Student: What about the threonine in the exposed loop of this target, a LAGLIDADG homing endonuclease domain protein from Candidatus Marsarchaeota group 2?

The target sequence: MRLRPLEPTSKTAVNIQKLQRQLGIQVLDAKSAIQLGLIVLGDGTPDDQVVALLASKLNGKAVAGIVKPKYTGVGTIQALPQYTNFRRVAFIVDQEDKELDKLYKEVESSLMQNGFSVDSKQIIHKRVIHIRSTRGPTSIQIYVSFNGTDNTSYRKNTIENHFIPYINTLRNYPEAKDAWNTLREELRLEILRKIYAEGDLSQVFPQQLLTLAKLEEAFQ

The starting minibinder, 87 residues: HSSSSRARRDLREIIRLLKRLASQQPDNEELRRELEQAARMAERSFGSTMSARYKRNIAENLREAKDKDEVEDVVDVLELFLEFQHQ

A model of the two together, with the target as the first chain:
């Protein structure tokens, strides 16, 4: 999978470019048309870095768009009316302190409040819902992937929870985000490098990898 | 000539300034000062053809660049954006 930023001047574009330099990966594509649909980030870093690693692992030539709108969490679905020119949209958002059953209902309610029907829905992974939707003459497929793990040591469930097995600290932190953000930048980079080179990305980021793979699979 | 030609010329000028800054190996204080000046130039440049969001994004990326390598990352992204102007 290759990535084309919808906003080429964005922080997302710069962060992926930096990661490409630091890890020697190549995922940015500025010229090719977007064939796979759109990846919408509910948060900035490190979600953009994780998506870049997963796109590099998928190693396909086809291009997905990537964007970070102003919304966060499940509220990021409010951005969907801006992207109705895409037939497939994948949201990557944090679970936070919410139960998954409630989050799936919030996804459906947010879609309907923004004029999107819920024509069908399927939970394809514990933390991924696939929705077929319509708004006016437009049909769209929507994937919502919730960052988080089954580890209950932290109240909030975010993408940083996926890094916890790689964080070697004697300190107790209130949240996984605190543990990650307290690390020096060089140590965070070494963890990303280790996960990419030695880790099984399907075990570290199962729902995110599945979601990106579904975009690529639907294109062929 | 056209407004899109003005935006491309201004973008090339900022890229030249940033490449020169990166090549000079400035100390941290000089780097902060020069990047703030470049960020303000970006906010005032490009005429009306570039959205306020794009100008703000460029300025934010310049203000956040920490060292020579990160300045070069911003340059590489801006060069990619020049390629978008032909689409």
């Amino acid at each position: 999978m290759r990535l084309r930023p919808l906003e080429p001047t964005s922080k997302t574009a710069v962060n992926i470019q930096k990661l490409q330099r630091q890890l020697g990966i190549q995922v940015l594509d500025a010229k090719s048309a977007i064939q796979l649909g759109l990846i919408v980030l509910g948060d900035g870093t490190p979600d953009d870095q994780v998506v870049a690693l997963l796109a590099s692992k998928l190693n396909g030539k086809a291009v997905a768009g990537i964007v970070k709108p102003k919304y966060t969490g499940v509220g990021t679905i409010q951005a969907l009316p801006q992207y109705t020119n895409f037939r497939r949209v994948a949201f990557i958002v944090d679970q936070e302190d919410k139960e998954l059953d409630k989050l799936y209902k919030e996804v459906e309610s947010s879609l309907m409040q923004n004029g999107f029907s819920v024509d069908s829905k399927q939970i394809i992974h514990k933390r991924v819902i696939h929705i077929r939707s319509t708004r006016g003459p437009t049909s769209i497929q929507i994937y919502v992937s919730f960052n988080g793990t089954d580890n209950t040591s932290y109240r909030k469930n975010t993408i940083e929870n996926h890094f916890i097995p790689y964080i070697n600290t004697l300190r107790n932190y209130p949240e996984a985000k605190d543990a990650w953000n307290t690390l020096r930048e060089e140590l965070r980079l070494e963890i990303l490098r280790k996960i990419y080179a030695e880790g099984d990305l399907s075990q570290v980021f199962p729902q995110q990898l599945l979601t990106l793979a579904k975009l690529e699979e639907a294109f062929q | 000539h056209s407004s899109s030609s003005r935006a491309r010329r201004d973008l090339r000028e900022i890229i030249r300034l940033l490449k020169r800054l990166a090549s000079q190996q400035p100390d941290n204080e000089e780097l902060r000062r020069e990047l703030e000046q470049a960020a303000r130039m970006a906010e005032r440049s490009f005429g009306s053809t570039m959205s306020a969001r794009y100008k703000r994004n460029i300025a934010e990326n310049l203000r956040e660049a920490k060292d020579k390598d990160e300045v070069e990352d911003v340059v590489d992204v801006l060069e990619l954006f020049l390629e978008f102007q032909h689409q």

Tutor: That is T9, which meets the binder's N57, I58, N61 and F81. Binder helix 3 follows that loop, while helix 4 lies along the target helix carrying V14, Q17, K18 and R21. Every structure and binding outcome here is computed, with no experiment behind it.

Student: What do the binder substitutions Y54I, N61G and F84Y do to binding?

Tutor: They weaken predicted binding greatly. Position 54 leaves target E7 and only grazes T9. Glycine gives up N61's hydrogen bond to the T9 backbone and its contact with V14. Y84 keeps R4 and P8 but loses A30. Any of these could be responsible.

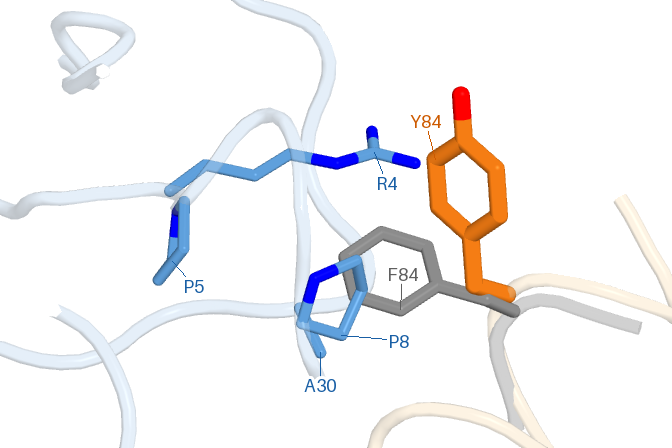
F84Y near target R4, P8 and A30, with the old side chain gray, the new one orange and target residues blue. Here and below, any dashes link polar atoms that lie close in one sampled model; a bond that most other predictions lack is treated as absent in the text.

Student: What do K66Q, D73E and F81V do to affinity?

Tutor: Predicted affinity drops sharply, with no reliable placement of the binder. Glutamine lacks the charge for K66's salt bridge to target E185, glutamate lengthens the side chain paired with R21, and valine offers P8 and T9 no ring. Their effects cannot be separated.

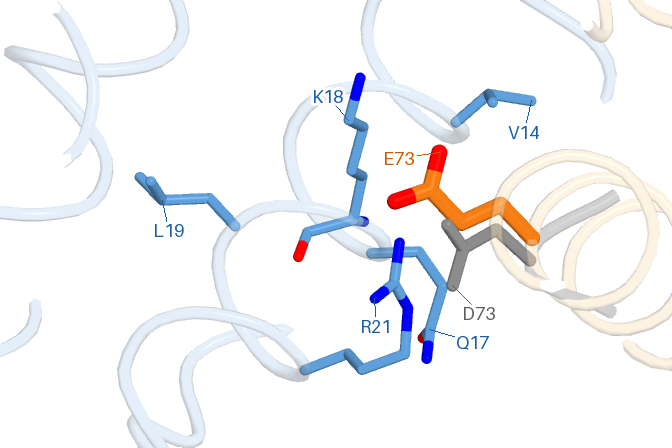
D73E, overlaid on the earlier pose, near target Q17, K18 and R21.

Student: After I58P, L80G and F81E, does binding go down?

Tutor: Yes, far down in the prediction, and the pose is uncertain. Proline may disrupt helix 3 beside target T9, glycine removes the side chain touching L28 and A30, and glutamate brings charge against P8.

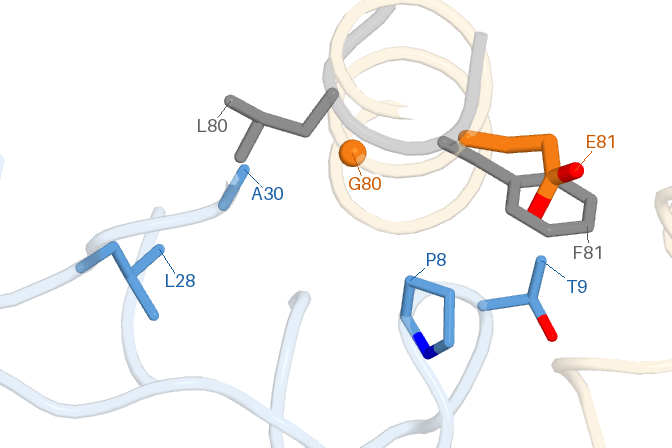
F81E and L80G, overlaid on the earlier pose, near target P8, T9, L28 and A30.

Student: Does N57G bind more strongly than the running best?

Tutor: No, predicted binding is about equal. N57 hydrogen-bonds to target T9 and touches S10, whereas glycine just brushes T9. Binder F81, F84 and Q87 also lose contacts, so these interactions seem dispensable here. The starting design stays.

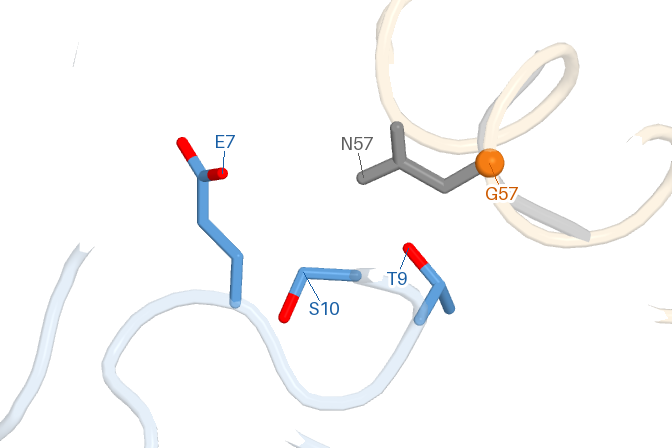
N57G beside target E7, T9 and S10.

Student: What does L80F do to binding?

Tutor: It weakens modelled binding severely. The ring adds target P5, P8, Q17 and D29 to leucine's L28 and A30, and binder E72 and D76 gain salt bridges to R21. However, N61 loses T9 and V14, and K66 loses E185. The extra bulk probably shifts the binder off more valuable contacts.

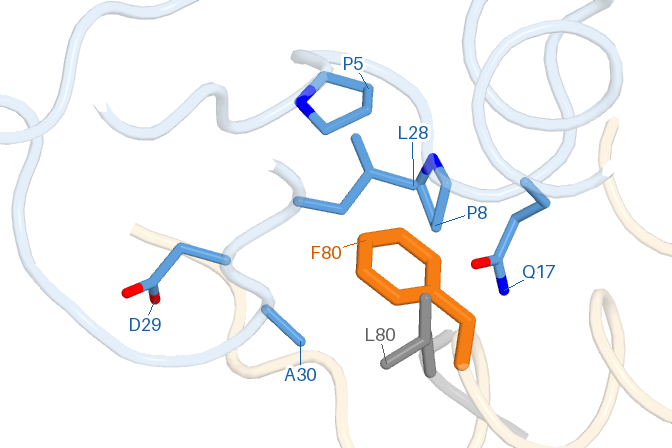
L80F among target P5, P8, Q17, L28, D29 and A30.

Student: How do D69G, L80N and F84Q affect affinity?

Tutor: They raise predicted affinity, and this becomes the running best. G69 gives up a salt bridge to target R21, and N80 touches only A30. Q84 leaves R4 and P8 but hydrogen-bonds to the A30 backbone, while binder Q87 loses its bond there and D76 its bond to Q17. Polar amides may suit this edge with its accessible backbone, though no single substitution can be credited.

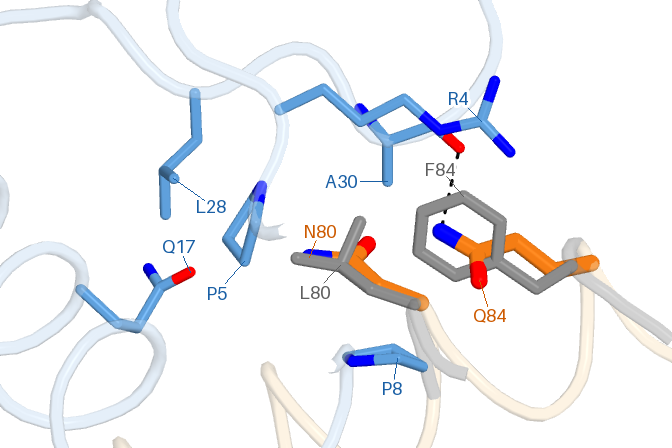
F84Q and L80N near target R4, P8, L28 and A30.

Student: Does binding fall with F81Y?

Tutor: No, it is predicted to stay level. Either ring rests on target P8 and T9, suggesting the hydroxyl is tolerated. Binder Y54 gains a backbone hydrogen bond with T9, but the running best is unchanged.

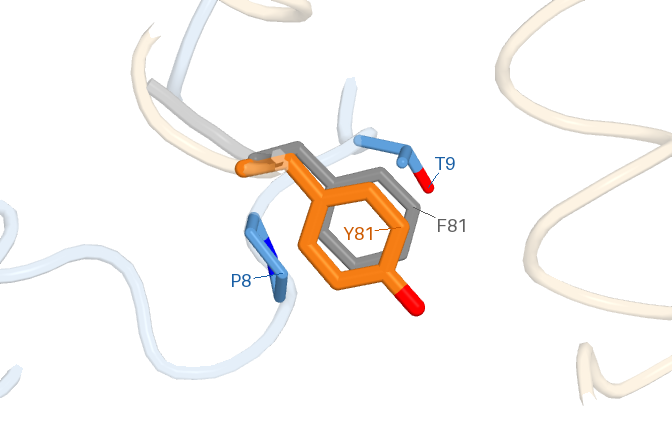
F81Y against target P8 and T9.

Student: Do R56I, I58V and N61E bring stronger binding?

Tutor: No, much weaker binding is expected, and no dependable pose emerges. R56 has no lasting target contact to lose, but valine trims the side chain against T9, and glutamate lacks the amide hydrogen that N61 can donate to the T9 backbone.

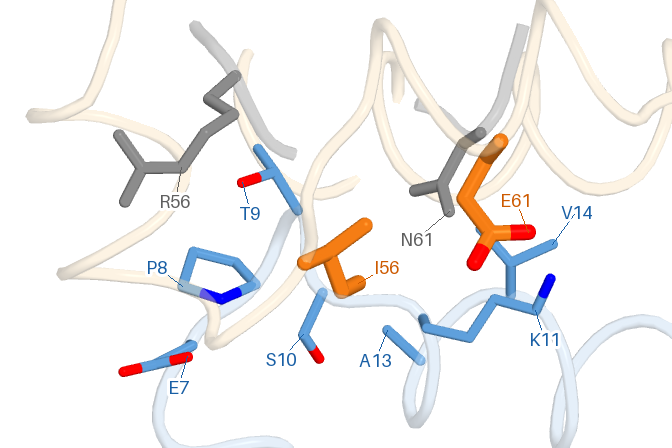
N61E and R56I, overlaid on the earlier pose, near target T9, K11 and V14.

Student: What happens with E64L, F81L and E83Q?

Tutor: Predicted binding weakens greatly, leaving the binder's position unresolved. The substitutions remove the acids paired with target K11 and K31, along with the ring on P8 and T9. Lost charge pairing, poorer packing or both could explain it.

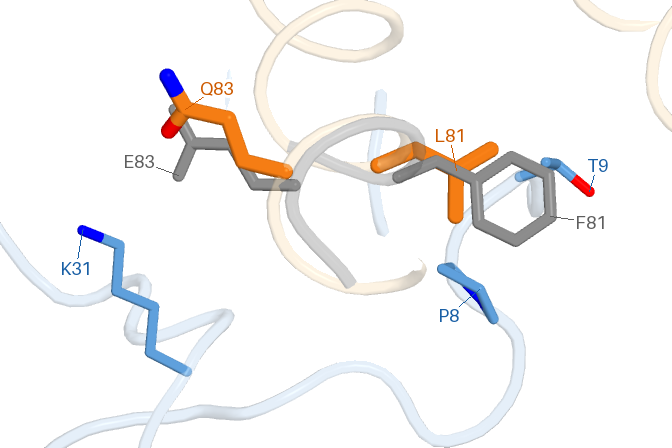
F81L and E83Q, overlaid on the earlier pose, near target P8, T9 and K31.

Student: What does V77Y do to affinity?

Tutor: It cuts predicted affinity heavily, with no trustworthy complex. V77 nestles against target A13, V14 and Q17, where helix meets helix, and tyrosine is probably too large for that space.

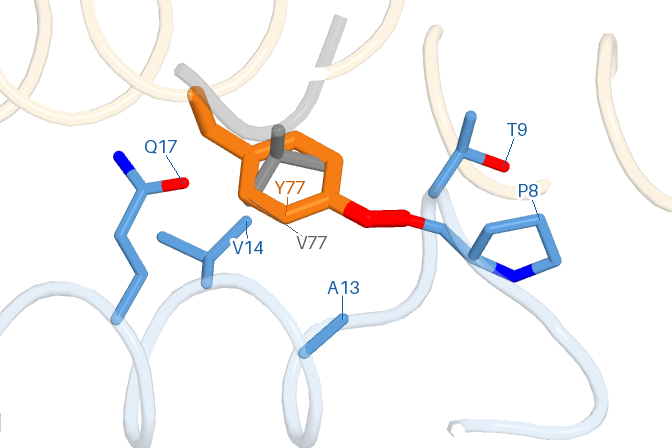
V77Y near target A13, V14 and Q17.

Student: Does D76T lower binding?

Tutor: No, predicted binding rises, making this step the running best. Both residues touch target Q17, so the contacts don't explain the gain. A neutral side chain may simply be easier to bury there than a carboxylate.

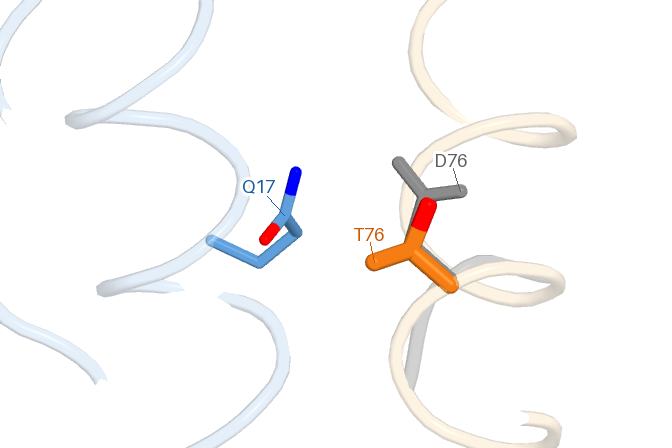
D76T beside target Q17.

Student: Do A7L, E64D and F81Y bind more strongly than that?

Tutor: Yes, stronger binding is predicted, and all are carried forward. L7, in binder helix 1, stays off the target. D64 keeps the K11 salt bridge with a shorter reach, and Y81 keeps P8 and T9. Binder Y54 now touches T9, N57 hydrogen-bonds to it, and N61 gains a bond to K11. Helix 3 may be seated better. F81Y alone was neutral earlier, so the credit remains unclear.

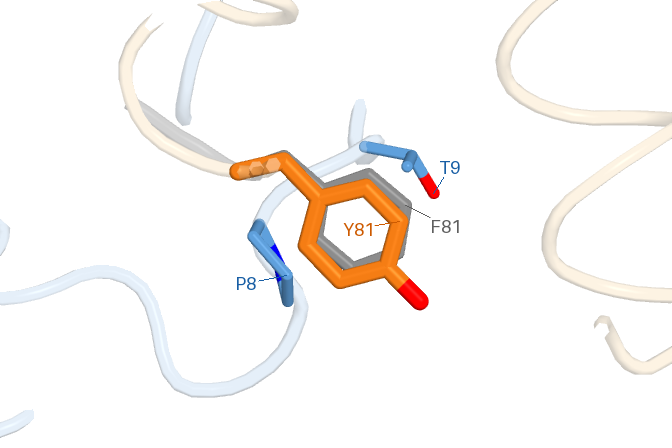
F81Y against target P8 and T9.

Student: What do R8K, E13G and D27T do to binding?

Tutor: Nothing notable in the prediction. These positions, in binder helix 1 and a loop, make no consistent target contact before or after. The running best stands.

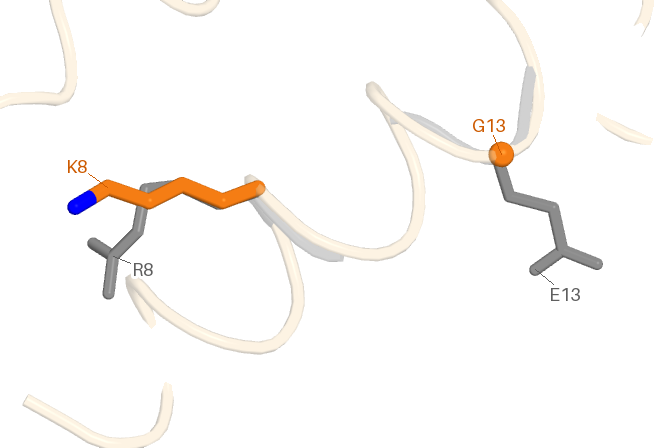
R8K and E13G, with no target residue close enough to draw.

Student: And the effect of V74I on affinity?

Tutor: Predicted affinity is about the same. Both side chains touch target V14, so there seems to be room for another carbon but little reward. Binder Y54 gains a backbone hydrogen bond with T9, yet valine stays.

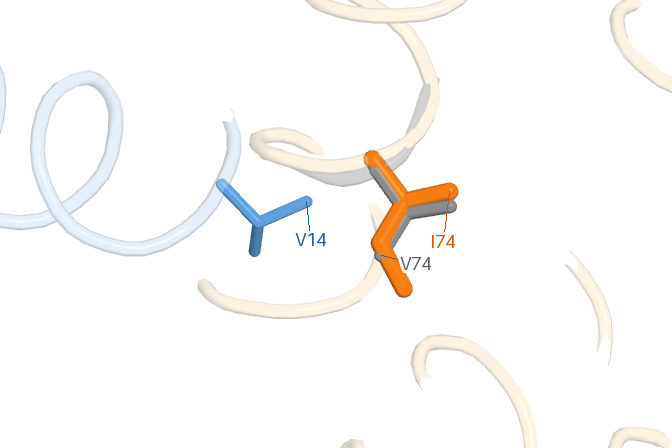
V74I against target V14.

Student: Does binding go down after N61D?

Tutor: Yes, steeply in the model, which finds no convincing pose. N61 hydrogen-bonds to target K11 and the T9 backbone, and touches V14. Aspartate has nearly the same shape but cannot donate a hydrogen bond, and burying its charge is probably costly.

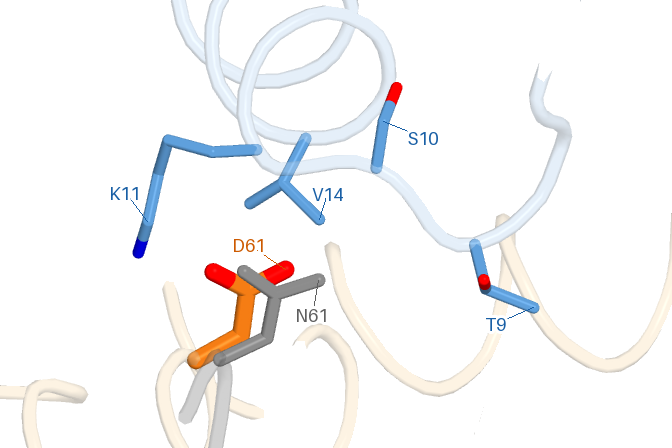
N61D, overlaid on the earlier pose, near target T9, K11 and V14.

Student: Does N61Q bring stronger binding than the running best?

Tutor: No, predicted binding is far weaker. Glutamine keeps target V14 but loses the bonds to T9 and K11. Binder Y54 and N57 lose T9 too, which a new bond from the G69 backbone to R21 does not offset. Together with the other substitutions at 61, this suggests that both the amide and its reach matter.

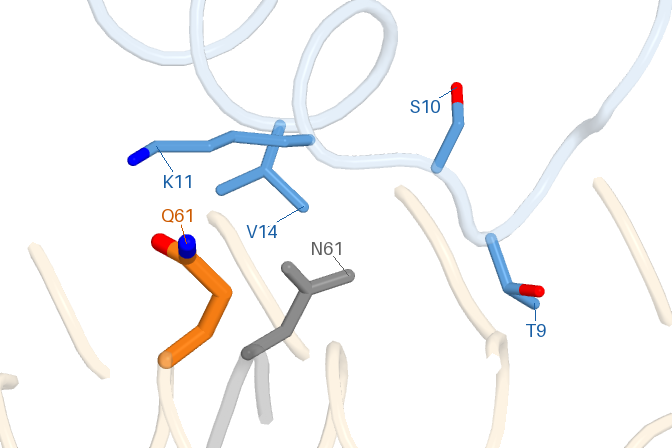
N61Q near target T9, K11 and V14.

Student: Which design is best overall?

Tutor: The one with A7L, E64D, D69G, D76T, L80N, F81Y and F84Q. It is predicted to bind far better than the start, with a confidently modelled interface.

Its sequence: HSSSSRLRRDLREIIRLLKRLASQQPDNEELRRELEQAARMAERSFGSTMSARYKRNIAENLRDAKDKGEVEDVVTVLENYLEQQHQ

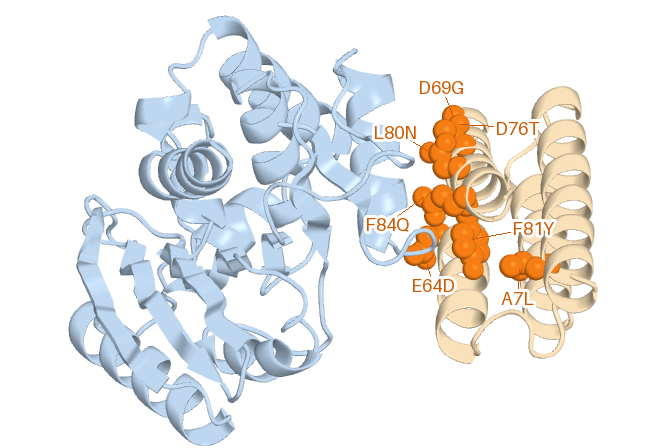
The final complex, with the target pale blue, the binder pale orange and side chains that differ from the start as orange spheres.

Student: So what does this target want from a binder?

Tutor: The predictions favor asparagine at binder position 61, bonded to target T9 and K11, and compact hydrophobic residues at 74 and 77 against V14. They favor an aromatic ring at 81 on P8 and T9, although every loss of that ring comes with other substitutions. Threonine beats aspartate at 76, and amides at 80 and 84 suit A30 as part of a combined change.

The best design also keeps Y54 and I58 on T9, acids at 64, 70, 73 and 83 facing K11, K18, R21 and K31, and R53 and K66 facing E7 and E185, though their individual worth is untested. Avoid large rings at 77 and 80, and any change of length or charge at 61.